User: The target is a gp53-like domain-containing protein from Bacteroides, and the binder is an antibody Fv.

Target sequence: SSLGTKAAQIKEQNLGQNGYRKYEDGLLIQWGYMSPNSMNSTTGEQNVFLSTSFYNDTYTVITTVISSHTLPIVKEIVKKYTSYFITKSIQYGTIAGESYGWFAIDKWKL

Starting Fv: VH: QVQLKESGPGLVAPSQSLSITCTVSGFSLTRYAVHWVRQPPGKGLEWLGVIDNNGDTDYNSALMSRLSINRDNSKSQVFLKLNSLQTDDTAIYYCARFTPLRNKQEHYWGQGTLVTVSA VL: DIQMTQSPASLSASVGETVTITCRASENIFDYLAWYQHKQGKSPQLLVYNAKNLAEGVPSRFSGSGSGTQFSLKINSLQPEDFGSYYCQHYSKFPLTFGGGTKLEIK

In silico complex, binder last:
Amino acid sequence: SSLGTKAAQIKEQNLGQNGYRKYEDGLLIQWGYMSPNSMNSTTGEQNVFLSTSFYNDTYTVITTVISSHTLPIVKEIVKKYTSYFITKSIQYGTIAGESYGWFAIDKWKL
Amino acid sequence: QVQLKESGPGLVAPSQSLSITCTVSGFSLTRYAVHWVRQPPGKGLEWLGVIDNNGDTDYNSALMSRLSINRDNSKSQVFLKLNSLQTDDTAIYYCARFTPLRNKQEHYWGQGTLVTVSA
Amino acid sequence: DIQMTQSPASLSASVGETVTITCRASENIFDYLAWYQHKQGKSPQLLVYNAKNLAEGVPSRFSGSGSGTQFSLKINSLQPEDFGSYYCQHYSKFPLTFGGGTKLEIK
């Protein structure tokens, strides 16, 4: 079919709680779950290690906080690297620890 | 294939400056950080500093007043400069790429280059 | 900066013995700790990462343990090729620091 688009073939994947799917055309999606157990209690910063590297640091990260608090908690992205990124937990300018999910998308190759 | 190779002066006089070049291949400096580590004779390993994929640096606190790390991305080279040399700066100097991941660590080291600081 | 205190500084043991090297961090580094083997004339080689995970190709007689501030490297059934120096290193934050090292001599 001249109008059909072939689905990109999966190069490799791990579909666990902290997983990823790498496509042959270069697309990479990753996801994970973080507890505050490794959060720095002084700065609110936490390293989030990827399962596999993106091509560079231009990937987009979305975080989702699950909170029972009456005040909102934000997971700010402080910095990104090819193999990990750093979050900072903020509640009205103070440090707050909550668990969160995260999702990231970009390329593993050009 | 990822490779790193150090090139240095061998022998340098005290009070002079040391310049070491790390030439990398198999990856772009705009994608990965490069670290410097040294080992003085008969002593342990000492981390010197890092230049990240954005060109930002962090240094060993005891050496930061004398130390700078720069790069030339188009030549795939990272430069270590250490000023005001003392004889205890004699060491084997390594450049390395450390890529931490959730379930593995990708480590690549250069072969090392000996620098002797002697009158 | 995070200080890594490694002990013992030197250790002499016979082939077949089991040895343990310890490392203490001056603050919580969680499990962000690596162990290296360094033989003279060669580049350092990673043995253990994330405190407990063996690097690829490392014999199962090596094992790491610990979290937080207290860590150990254990070598079971020591072999002649295991002599050399061993270092812990944290990677919790910059600057990175190594422990002072342990020289393992086979007696």

Where is the site?

Expert: It spans target strand residues Asn47, Phe49, Lys79 and Tyr84 and nearby loops, including Leu50 to Tyr55. Binder residues carry a VH or VL label, and numbering is sequential along each chain. All structures and outcomes here are computed predictions, not assay results.

User: VH Asp56, in CDR-H2, forms a salt bridge with target Lys79. Is the D56E variant going to bind worse?

Expert: No, about equally, by prediction. Glutamate keeps the salt bridge, so the extra length seems tolerated. The starting design remains the current lead.

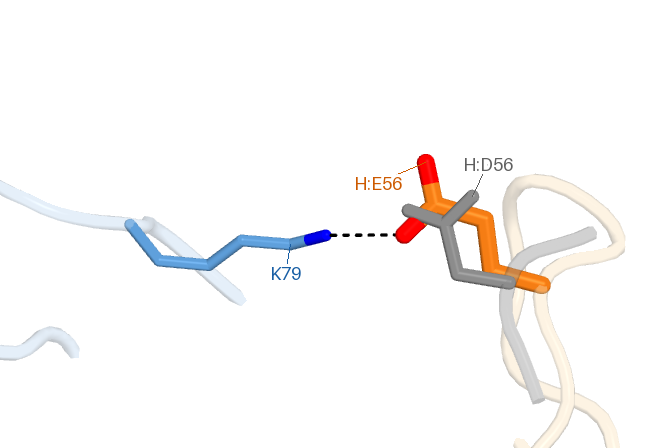
VH D56E beside target Lys79, with the old side chain gray, the new one orange and the target blue. Dashes in these pictures mark polar contacts in a single prediction; the text follows the consensus of the predictions, so the two can differ.

User: VH Asp52 also pairs with target Lys79 and rests against Tyr81. How would you describe the impact of D52V?

Expert: Strongly negative, by prediction. No reliable bound arrangement emerges. Valine cannot pair with lysine, which may explain the loss.

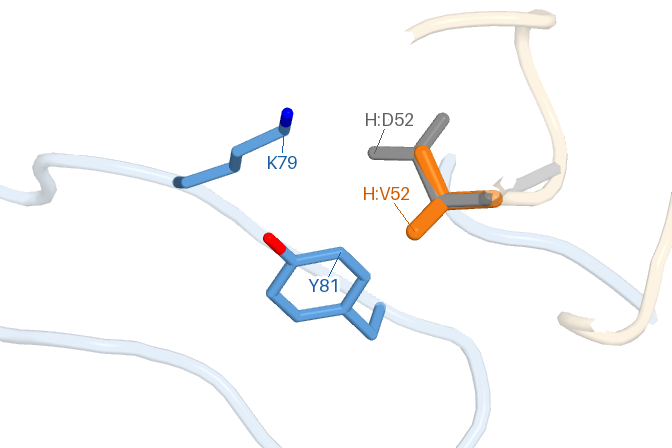
VH D52V laid onto the earlier design's pose, with target Lys79 and Tyr81.

User: VH Ala33, in CDR-H1, has no lasting target contact. Tell me what A33P does to affinity.

Expert: It leaves predicted affinity about unchanged and is not kept. Proline makes no lasting contact either.

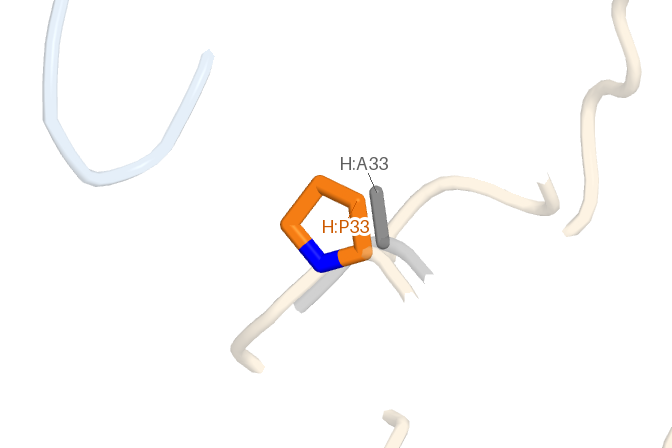
VH A33P, with no target residue close enough to draw.

User: In CDR-H3, VH Thr99 grazes target Ser53 and Ser83. VH Arg102 lies against target Asn18 and Phe49 and shares a backbone hydrogen bond with Leu50. How does T99L with R102M look?

Expert: Very poor; predicted binding deteriorates sharply, and the Fv has no dependable placement. Losing arginine's contacts or crowding the loop with leucine could be responsible, but this round cannot separate them.

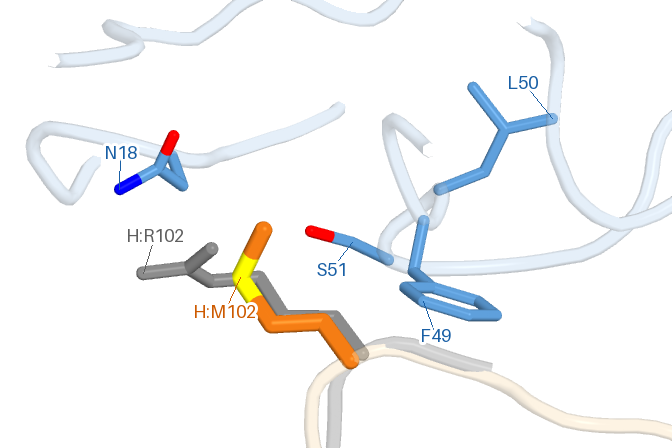
VH R102M with target Asn18, Phe49, Leu50 and Ser51.

User: VL Lys93, in CDR-L3, does not consistently touch the target. Is the K93H variant going to bind worse?

Expert: No, it is predicted to bind better and becomes the current lead. Histidine has no consistent contact either, but in CDR-L1, VL Phe30 now reaches target Met39 and VL Tyr32 reaches target Asn47. The benefit may be indirect, through how these loops settle.

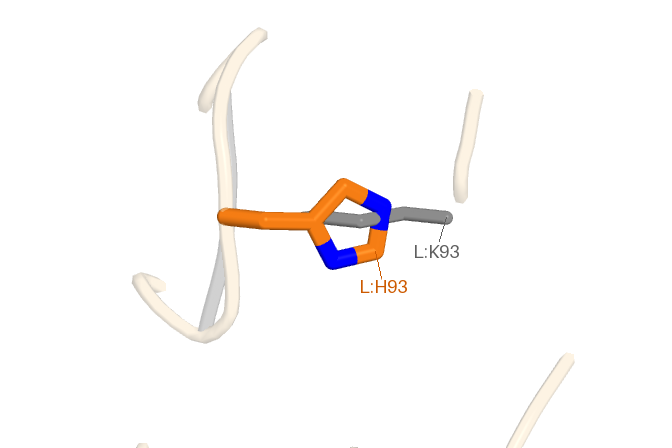
VL K93H, with no target residue near enough to show.

User: VL Tyr32 sits against target Asn47 and Phe49, and the VL Ser92 backbone hydrogen-bonds to that same asparagine. What is the impact of Y32G with S92R?

Expert: Negative, the predictions suggest. Arginine keeps the backbone bond and adds a hydrogen bond to the target Ser38 backbone. However, glycine loses the ring's contacts, and VL Phe30 loses target Met39. The lost packing plausibly outweighs the new bond.

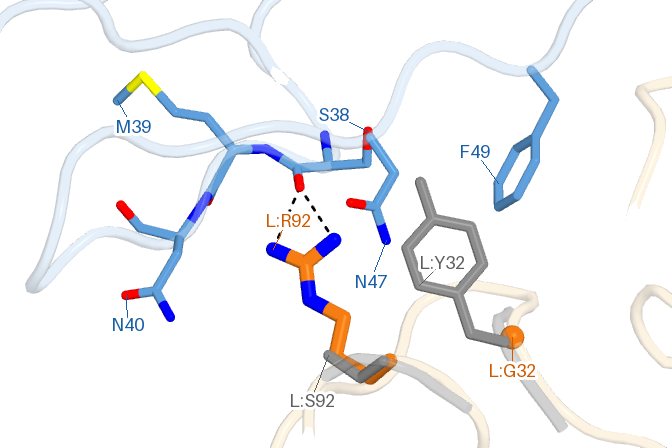
VL S92R and Y32G with target Ser38, Met39, Asn40, Asn47 and Phe49.

User: VH Leu101, in CDR-H3, nestles against target Leu50, Thr52 and Ser83. Tell me what L101F does to affinity.

Expert: It lowers predicted affinity. Phenylalanine keeps target Thr52 and Ser83 but trades Leu50 for Ser53, which also gains a hydrogen bond with VH Tyr32. The flat ring probably fits this spot less well than branched leucine.

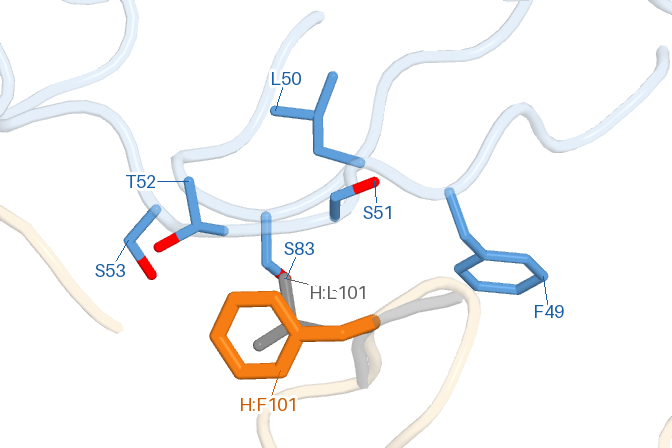
VH L101F with target Phe49 through Ser53, and Ser83.

User: VH Pro100 contacts target Phe49 and Tyr84, and its backbone hydrogen-bonds to Ser83. VH Thr99 only brushes target Ser53 and Ser83. How does T99H with P100Y look?

Expert: Poor; modelled binding deteriorates. Histidine hydrogen-bonds to target Ser53 and leans on Ser83. Tyrosine keeps the backbone bond and target Phe49 but loses Tyr84. That contact or proline's rigidity may matter, though neither change is tested alone.

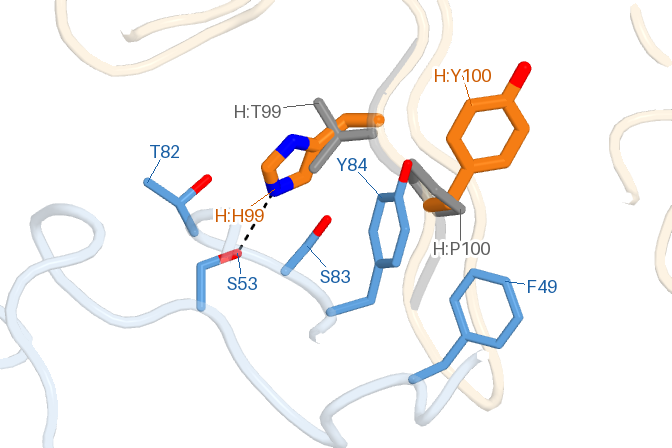
VH P100Y and T99H with target Phe49, Ser53, Thr82, Ser83 and Tyr84.

User: VL Phe30 lies against target Ser38 and Met39 in the current lead. Is the F30N variant going to bind worse?

Expert: No, about equally in the predictions, and it is not kept. Asparagine retains only target Ser38, and VH Arg31 loses its backbone bond to target Thr82. The ring appears dispensable here.

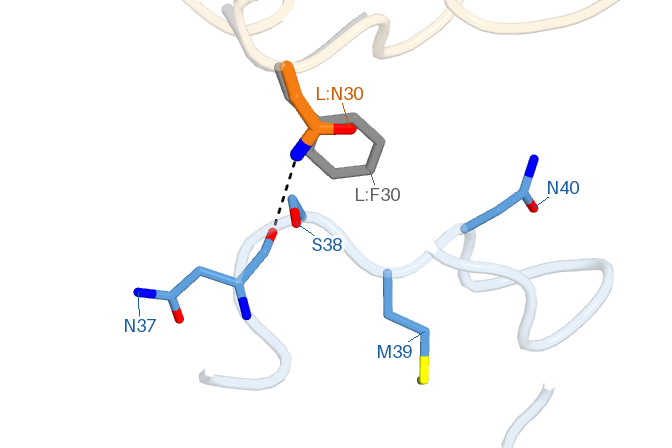
VL F30N with target Asn37, Ser38, Met39 and Asn40.

User: Back to VH Leu101, against target Leu50, Thr52 and Ser83. How would you describe the impact of L101Q?

Expert: Strongly negative, as computed. Glutamine hydrogen-bonds to target Ser53 but gives up leucine's packing. Phenylalanine keeps some of that packing and suffers less, suggesting a need for a well-fitted nonpolar side chain.

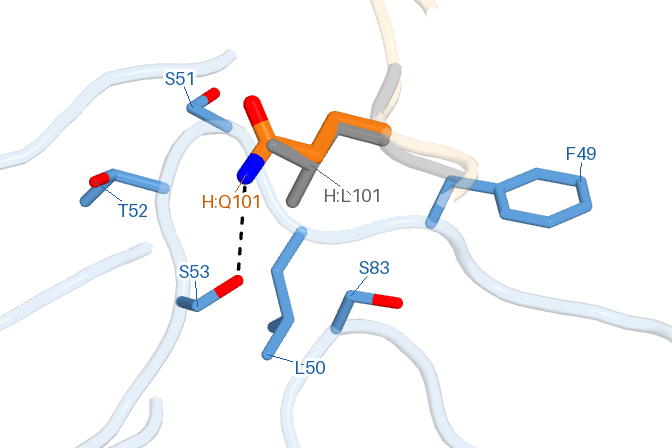
VH L101Q with target Phe49 through Ser53, and Ser83.

User: VH Arg31, in CDR-H1, lies along target Tyr55 and hydrogen-bonds to its backbone, while its own backbone bonds to target Thr82. VL Ser92 has its backbone bond to target Asn47. Tell me what VH R31M with VL S92Q does to affinity.

Expert: The pair lowers expected affinity. Methionine keeps the packing and the target Thr82 bond but cannot replace the hydrogen bond to Tyr55. Glutamine keeps its backbone bond and adds another to target Asn47. Losing arginine's polar tip is a plausible cause, though glutamine may contribute.

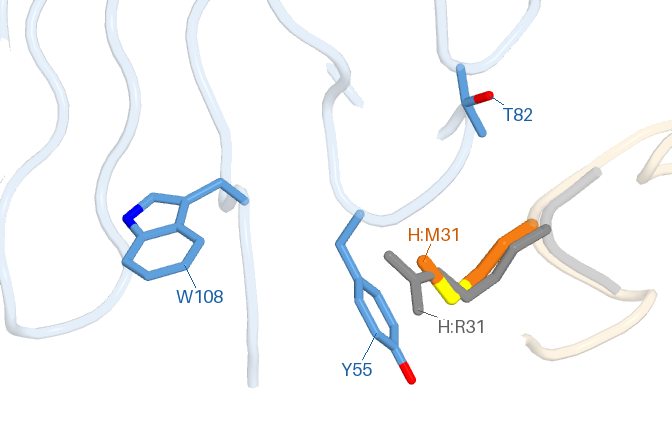
VH R31M with target Tyr55, Thr82 and Trp108.

User: VH Arg31 engages target Tyr55 and Thr82, and VH Asp52 engages target Lys79 and Tyr81. How does R31Y with D52E look?

Expert: Very poor; predicted binding falls steeply, leaving no trustworthy pose to read contacts from. Glutamate preserves the charge, so its length, the replacement of arginine, or both may be at fault.

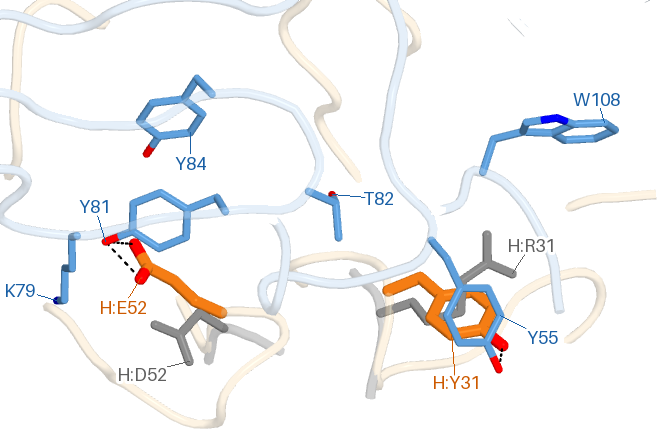
VH R31Y and D52E with target residues including Tyr55, Lys79, Tyr81 and Thr82.

User: VH Asn54, in CDR-H2, hydrogen-bonds to target Asp57, and VL Tyr32 contacts target Asn47 and Phe49. Is the variant with VH N54D and VL Y32I going to bind worse?

Expert: No, better, by prediction, and it becomes the current lead. Aspartate forms a salt bridge with target Lys79, although it sits near the like-charged Asp57. Isoleucine loses target Asn47 but keeps Phe49, which VL Tyr91 now also touches. Added charge pairing, rearranged packing, or both could explain the gain.

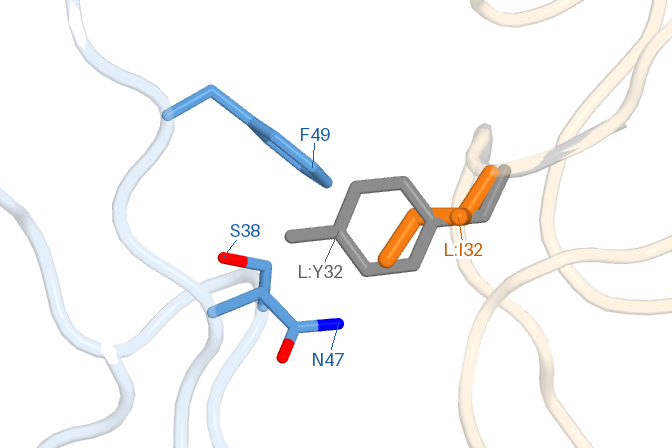
VL Y32I with target Ser38, Asn47 and Phe49.

User: VH Arg31 now contacts just target Tyr55, and VL Ile32 rests on target Phe49. What is the impact of VH R31T with VL I32V?

Expert: Strongly negative in the predictions. Threonine keeps the packing and hydrogen bond at target Tyr55 and regains the backbone bond to Thr82, while valine scarcely reaches Phe49. Looser packing or loss of arginine's charge may contribute, but the contacts do not fully explain so large a drop.

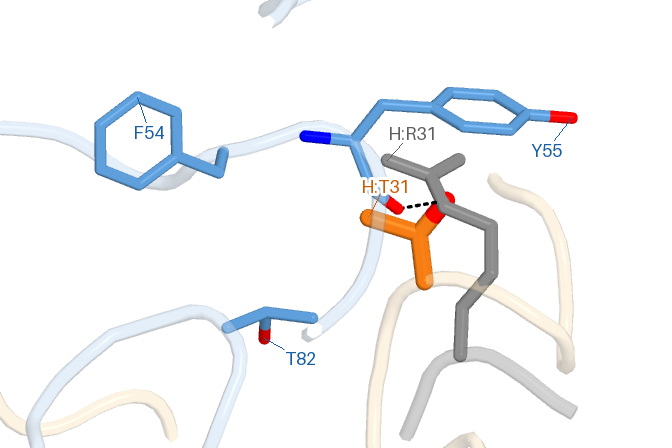
VH R31T with target Phe54, Tyr55 and Thr82.

User: VH Asp54 pairs with target Lys79 near Asp57, and VL Phe30 covers target Asn37, Ser38 and Met39. Tell me what VH D54F with VL F30L does to affinity.

Expert: It lowers predicted affinity greatly. The new phenylalanine lies against target Asp57 and Lys79 without a salt bridge, VH Asp56 adds packing against that lysine, and leucine loses target Met39. Since VL F30N is tolerated in an earlier round, replacing the aspartate is the likelier cause, though unproven.

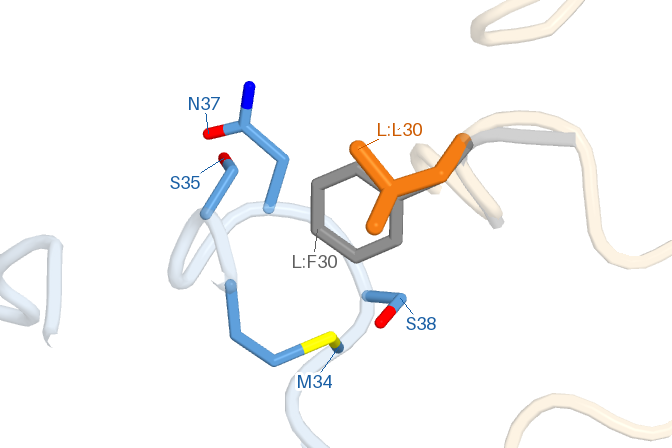
VL F30L, with the old binder laid onto the new pose, beside target Met34, Ser35, Asn37 and Ser38.

User: Which design is best overall?

Expert: The one carrying VH N54D, VL Y32I and VL K93H. It is predicted to bind far better than the start, with moderate confidence in its modelled interface.

Final Fv: VH: QVQLKESGPGLVAPSQSLSITCTVSGFSLTRYAVHWVRQPPGKGLEWLGVIDNDGDTDYNSALMSRLSINRDNSKSQVFLKLNSLQTDDTAIYYCARFTPLRNKQEHYWGQGTLVTVSA VL: DIQMTQSPASLSASVGETVTITCRASENIFDILAWYQHKQGKSPQLLVYNAKNLAEGVPSRFSGSGSGTQFSLKINSLQPEDFGSYYCQHYSHFPLTFGGGTKLEIK

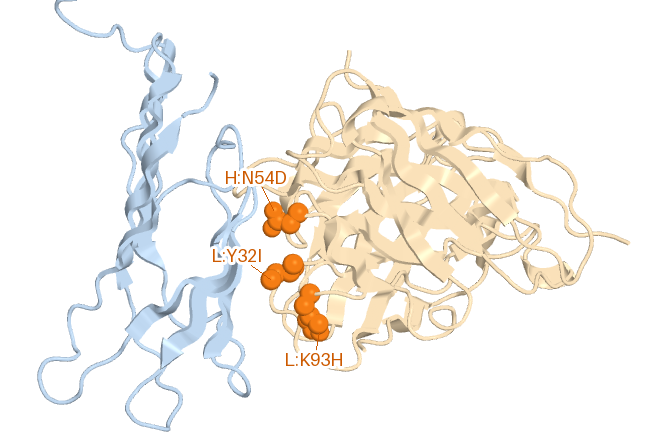
The final complex, with the target pale blue, the binder pale orange and side chains that differ from the start as orange spheres.

User: What does this target want from a binder?

Expert: The predictions favor acidic side chains around target Lys79: VH Asp52, VH Asp54, and either aspartate or glutamate at VH 56. Nearby, VH Asn53 hydrogen-bonds to target Asp57. They also favor VH Arg31 at target Tyr55, although its replacements all come paired with other changes.

Around target Phe49, they favor close packing from VH Pro100, VH Arg102, VL Ile32 and VL Tyr91, with the VL Ser92 backbone bonded to target Asn47. VH 101 does best with nonpolar leucine against target Leu50, Thr52 and Ser83. VL His93 seems to help indirectly, and VL 30 can tolerate asparagine.

They argue against valine at VH 52 and an aromatic or polar replacement at VH 101. Less certainly, they disfavor a bulky ring at VH 54, very short side chains at VL 32, and replacing VH Pro100 or VH Arg102. In these predictions, a new hydrogen bond repeatedly fails to make up for lost packing.